# Mutating a minibinder against a Flavihumibacter DUF3347 protein

The target was a DUF3347 domain-containing protein from Flavihumibacter.

Target sequence: MKIYLIIATLLFSAVTHAQEKDPVMQVIDQYMKVKDALVKSDATAAAKEAGLLLKILQSPKMDNLAMDIKTIAATKDLEKQRAAFASLSADMYMQVRASKIHTTLYYLHCQKYNNGRGASWLSKESVIRNPYYGNAMPPCGSIVETLRPK

Starting binder: DEAEVIELLKKVSSLLKQRPRKNGESMSDAQAEMEKKIFKYRDMDSEEAIKQLKKEIEELEKELAQ

Every structure, gain, loss and unchanged result described here was computed rather than measured.

## Ile6→Thr

In the binder's first helix, Ile6 packed against target Met94, Arg97 and Ala98. Replacing it with threonine was predicted to destabilize the complex. Thr6 still reached Met94 and Ala98 but not Arg97, suggesting that a smaller, more polar side chain covered this patch less well.

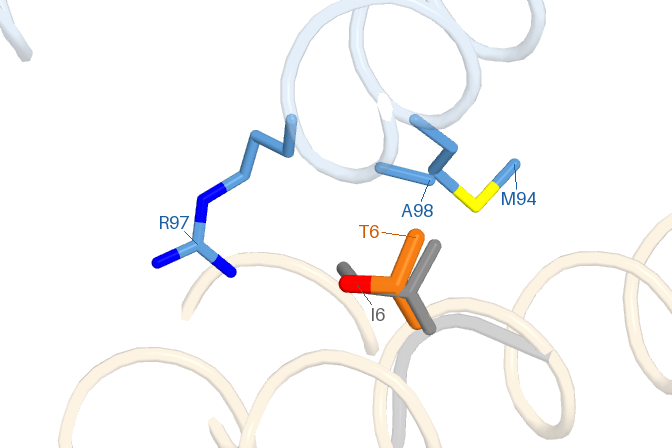
Binder Ile6→Thr beside target Met94, Arg97 and Ala98, with the old side chain gray, the new one orange and target residues blue. Only one of the repeated predictions is pictured each time, with dashes for its possible hydrogen bonds; some don't hold up in repeat predictions, and the text doesn't count them.

## Ile38→Met

Ile38, in the binder's second helix, lay against target Ala90, Tyr93 and Met94. With methionine here, predicted affinity decreased. Met38 kept Tyr93 and Met94 but lost Ala90; an unbranched, flexible chain probably fitted less snugly.

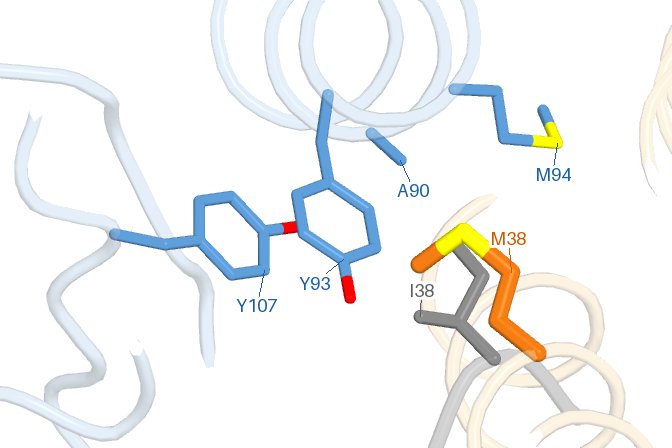
Binder Ile38→Met with target Ala90, Tyr93, Met94 and Tyr107.

## Leu9→Ala

Leu9 of the binder's first helix only grazed target Met94. The alanine variant underperformed in silico. Ala9 made similarly marginal contact, but binder Ile38 lost its packing on target Ala90. Leucine may have helped hold the binder's helices in position.

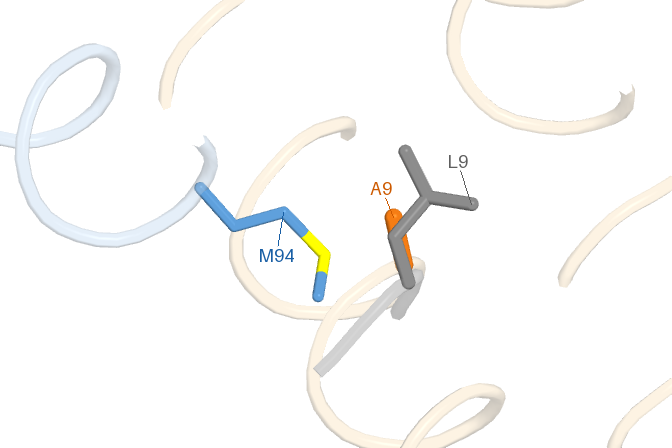
Binder Leu9→Ala near target Met94.

## Ile38→Tyr

Tyrosine was next placed at binder position 38, where isoleucine touched target Ala90, Tyr93 and Met94. The mutation was predicted to be strongly deleterious. Tyr38 retained the same partners as methionine had, so the contacts alone did not explain the larger penalty. The ring may have been too bulky.

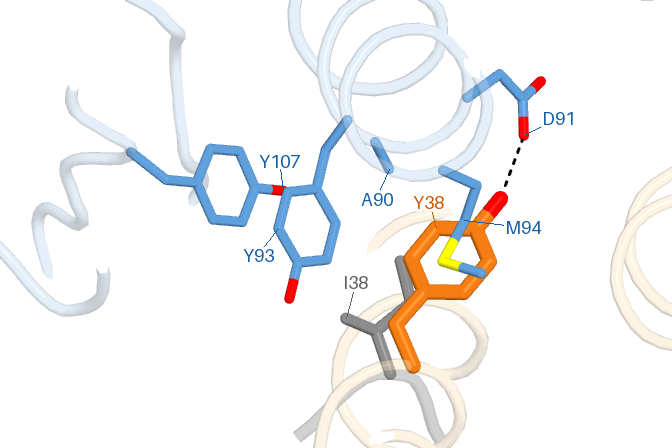
Binder Ile38→Tyr with target Ala90, Asp91, Tyr93, Met94 and Tyr107.

## Ile6→Glu

This variant exchanged binder Ile6, with its packing on target Met94, Arg97 and Ala98, for glutamate. Predicted affinity decreased sharply. Glu6 kept Ala98 and formed a salt bridge with Arg97, but it lost Met94, and binder Glu2 lost its own bridge to Arg97. Apparently one ion pair merely replaced another, at the cost of hydrophobic packing.

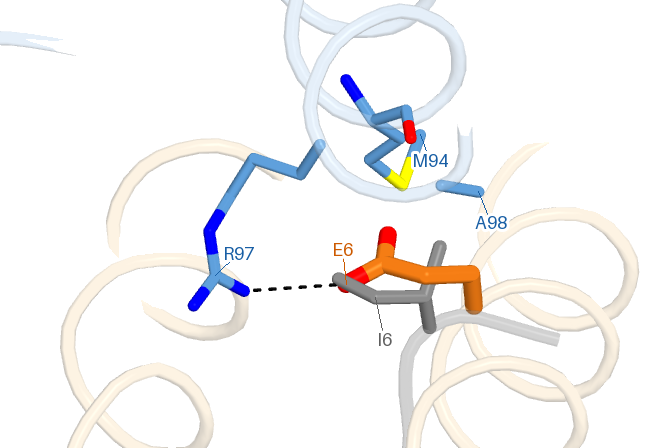
Binder Ile6→Glu with target Met94, Arg97 and Ala98.

## Phe39→Met

Phe39 of the binder's second helix rested on the target's strand residues Tyr107 and Val144. Methionine was predicted to be neutral, and the starting design remained the running best. Met39 preserved both contacts, suggesting that a long nonpolar chain could stand in for the ring. Among other shifts, binder Glu35 traded its hydrogen bond to target Tyr107 for one to His109.

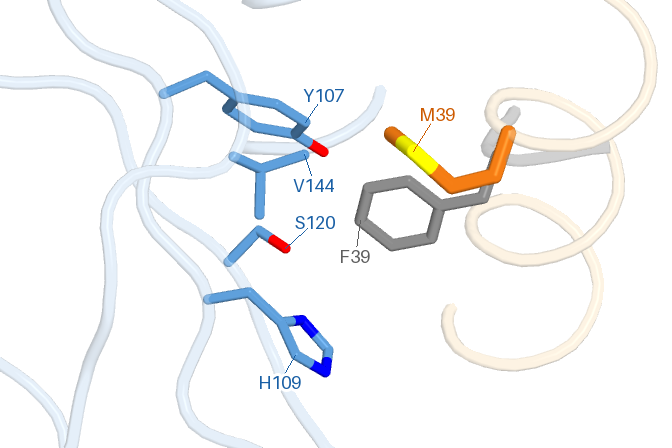
Binder Phe39→Met with target Tyr107, His109, Ser120 and Val144.

## Glu7→Gln and Gln31→Phe

Binder Glu7, in the first helix, had no persistent target contact, while Gln31, in the second, packed against target Ala86 and Ser87. Mutating them to glutamine and phenylalanine, respectively, was expected to reduce affinity. Gln7 remained unengaged, Phe31 added target Ala90 and Ala119, and binder Glu35 again switched from Tyr107 to His109. Broader packing did not bring a benefit, and neither mutation could be blamed individually.

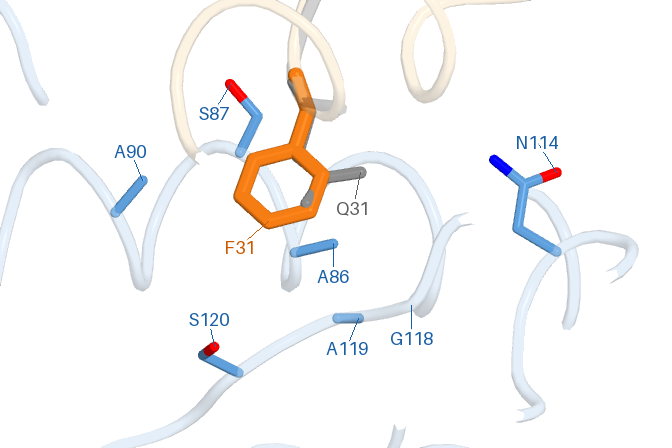
Binder Gln31→Phe with target Ala86, Ser87, Ala90, Asn114, Gly118, Ala119 and Ser120.

## Ile38→Val

Valine shortened binder Ile38, the partner of target Ala90, Tyr93 and Met94, by one carbon. This was predicted to destabilize the complex. Val38 also lost Ala90 while keeping the other two. With smaller, unbranched and larger replacements all faring worse, the site appeared to select for isoleucine's shape.

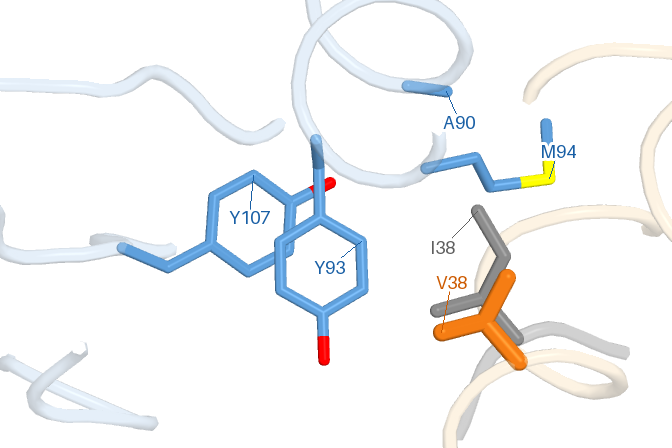
Binder Ile38→Val with target Ala90, Tyr93, Met94 and Tyr107.

## Lys10→Met

Lys10, in the binder's first helix, hydrogen-bonded to target Gln95. The methionine variant outperformed the starting design in silico and became the running best. Met10 gave up that bond but packed against target Met94, and its backbone hydrogen-bonded to target Asn64. Binder Lys17 also gained a bond to the Asn64 backbone. An uncharged chain probably suited the greasy surface of Met94 better.

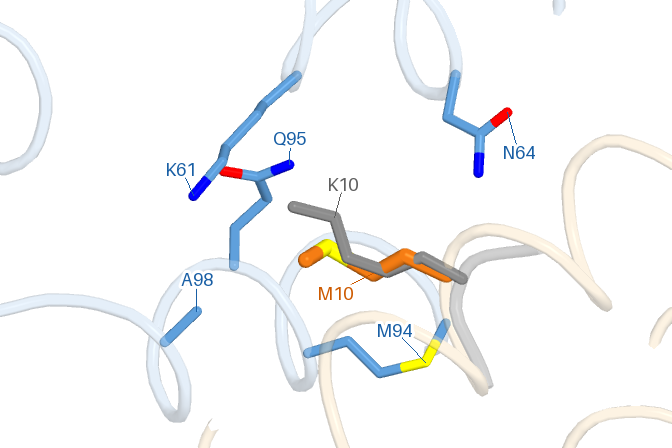
Binder Lys10→Met with target Lys61, Asn64, Met94, Gln95 and Ala98.

## Ser28→His

In the running best, Ser28 of the binder's second helix only brushed target Ala83 and Asn114. Histidine left predicted affinity essentially unchanged and was not retained. His28 packed against target Ala83, Tyr113 and Asn114 and hydrogen-bonded to the last. The cost of shedding water from these polar groups may have offset the added contacts.

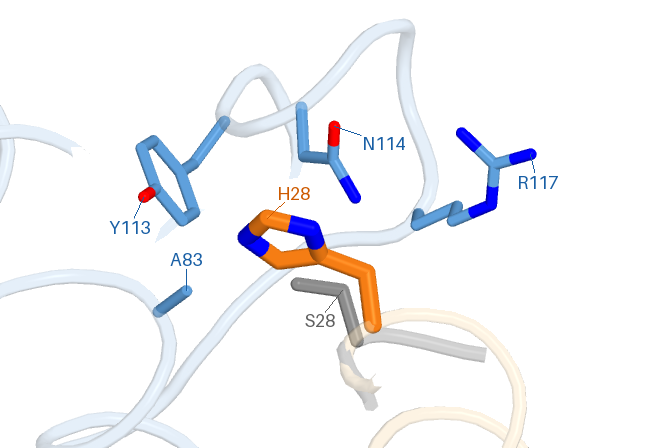
Binder Ser28→His with target Ala83, Tyr113, Asn114 and Arg117.

## Ala32→Arg

Ala32, in the binder's second helix, sat against the target's loop residue Arg117. Arginine at this position was expected to reduce affinity substantially. Arg32 hardly contacted Arg117, plausibly because a long cation both crowded and repelled a neighbor that a methyl group could approach closely.

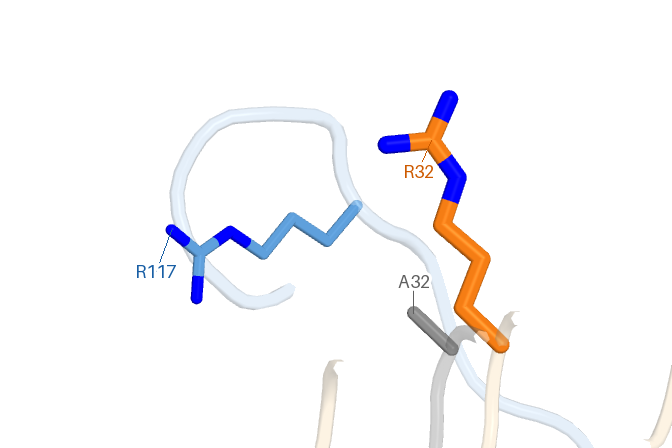
Binder Ala32→Arg beside target Arg117.

## Ser14→Lys and Phe39→Leu

Ser14, in the binder's first helix, skimmed target Asn64, and Phe39 covered target Tyr107 and Val144. The variant carrying Lys14 and Leu39 underperformed in silico. Lys14 stayed peripheral, whereas Leu39 lost Tyr107 and scarcely reached Val144. Leucine's shorter reach was a likely cause, although the lysine's effect was not separated.

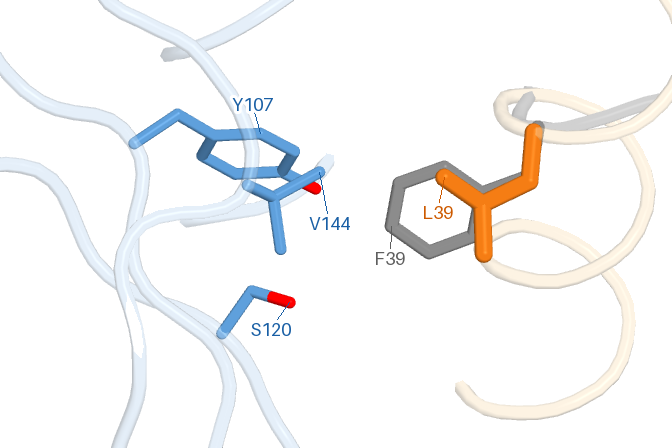
Binder Phe39→Leu with target Tyr107, Ser120 and Val144.

## Phe39→Ser

Serine alone replaced binder Phe39 opposite target Tyr107 and Val144. Predicted affinity decreased. Ser39 made no lasting target contact, and binder Glu35 lost its bond to Tyr107. Because that bond had also vanished in the neutral methionine variant, the missing packing was the likelier explanation.

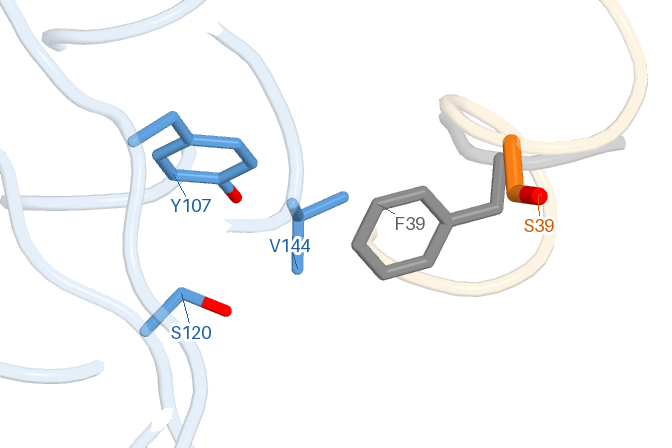
Binder Phe39→Ser with target Tyr107, Ser120 and Val144.

## Gln31→Asn

Binder Gln31, which lay on target Ala86 and Ser87, was shortened to asparagine. The mutation was predicted to be neutral and was not carried forward. Asn31 kept Ser87 and exchanged Ala86 for a hydrogen bond to the backbone of target Ala83, on which binder Met27 now packed. These changes may have balanced out.

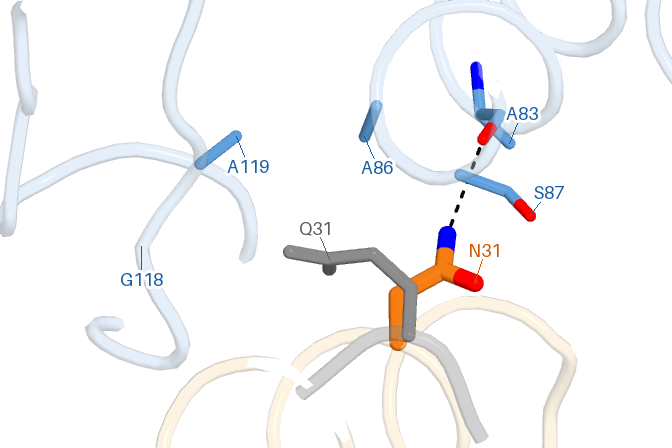
Binder Gln31→Asn with target Ala83, Ala86, Ser87, Gly118 and Ala119.

## Ser13→Arg and Phe39→Ala

Ser13 of the binder's first helix hydrogen-bonded to target Asp91, while Phe39 contacted target Tyr107 and Val144. Together, Arg13 and Ala39 were predicted to be deleterious. Arg13 formed a salt bridge with Asp91, hydrogen-bonded to target Ser87 and packed on Met94. However, Ala39 lost both partners, and binder Lys17 lost its bridge to target Asp68. Truncating position 39 could account for the result, leaving the arginine's own effect unknown.

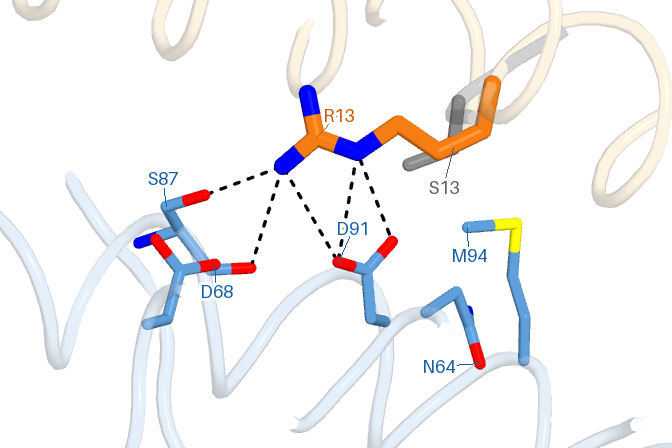
Binder Ser13→Arg with target Asn64, Asp68, Ser87, Asp91 and Met94.

## Met34→Gln

Met34, in the binder's second helix, packed against target Met94. Glutamine was expected to reduce affinity. Gln34 maintained the contact, so the penalty probably came from its chemistry: a polar amide is costly to bury against a nonpolar side chain.

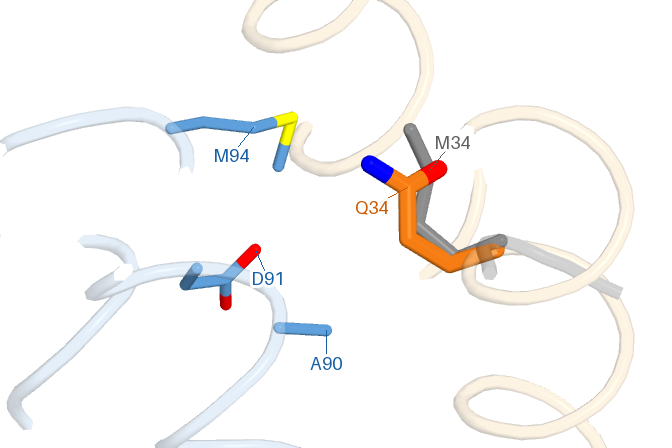
Binder Met34→Gln with target Ala90, Asp91 and Met94.

## Ser28→Asn and Met34→Leu

Binder Ser28 lightly touched target Ala83 and Asn114, and binder Met34 leaned on target Met94. With Asn28 and Leu34, predicted affinity increased, making this variant the running best. Asn28 packed on both neighbors and hydrogen-bonded to the Ala83 backbone, while Leu34 kept a nonpolar contact with Met94. Elsewhere, binder Met10 gained packing on target Gln95, Met27 on Ala83, and Gln31 bonded to the target's Gly118 backbone. Either mutation could have supplied the benefit. Binder Ile38 lost target Ala90, so that contact was evidently dispensable here.

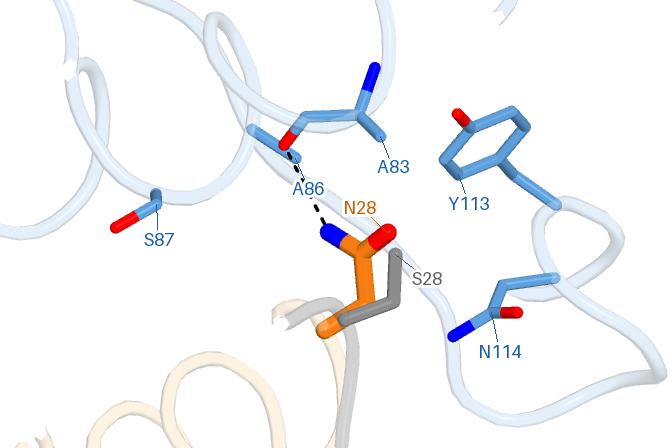
Binder Ser28→Asn with target Ala83, Ala86, Ser87, Tyr113 and Asn114.

## The final design

The best design overall carried Lys10→Met, Ser28→Asn and Met34→Leu. It far outperformed the starting binder in silico, and its interface was predicted with confidence.

Final binder: DEAEVIELLMKVSSLLKQRPRKNGESMNDAQAELEKKIFKYRDMDSEEAIKQLKKEIEELEKELAQ

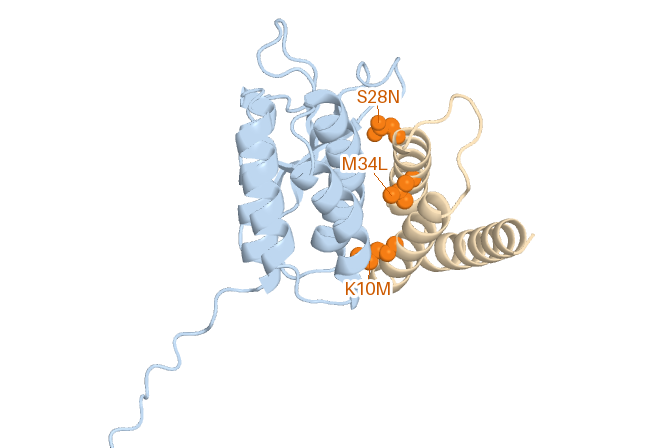
The final complex, with the target pale blue, the binder pale orange and side chains that differ from the start as orange spheres.

## What the target wants from a binder

The predictions favored nonpolar side chains around target Met94, supplied by binder Ile6, Met10, Leu34 and Ile38. Isoleucine was preferred to every replacement tried at positions 6 and 38, and Leu9 seemed to provide support from behind. Binder position 39 needed a long hydrophobe, phenylalanine or methionine, to reach target Tyr107 and Val144. Facing target Arg117, small Ala32 was favored over arginine.

Polar contacts surrounded this core. Binder Ser13 and Lys17 engaged target Asp91, with Lys17 also reaching Asp68. Binder Asp29 paired with target Arg117, Glu35 with Tyr107 and Ser120, and Arg42 with Glu145, though none of these binder residues was mutated in isolation. Binder positions 28 and 31 were more permissive, and the best design held amides at both.

The predictions argued against polar or charged groups at binder positions 6 and 34, a bulky ring at 38, a long cation at 32, and short side chains at 9 and 39. Additional contacts alone were no guarantee of higher predicted affinity.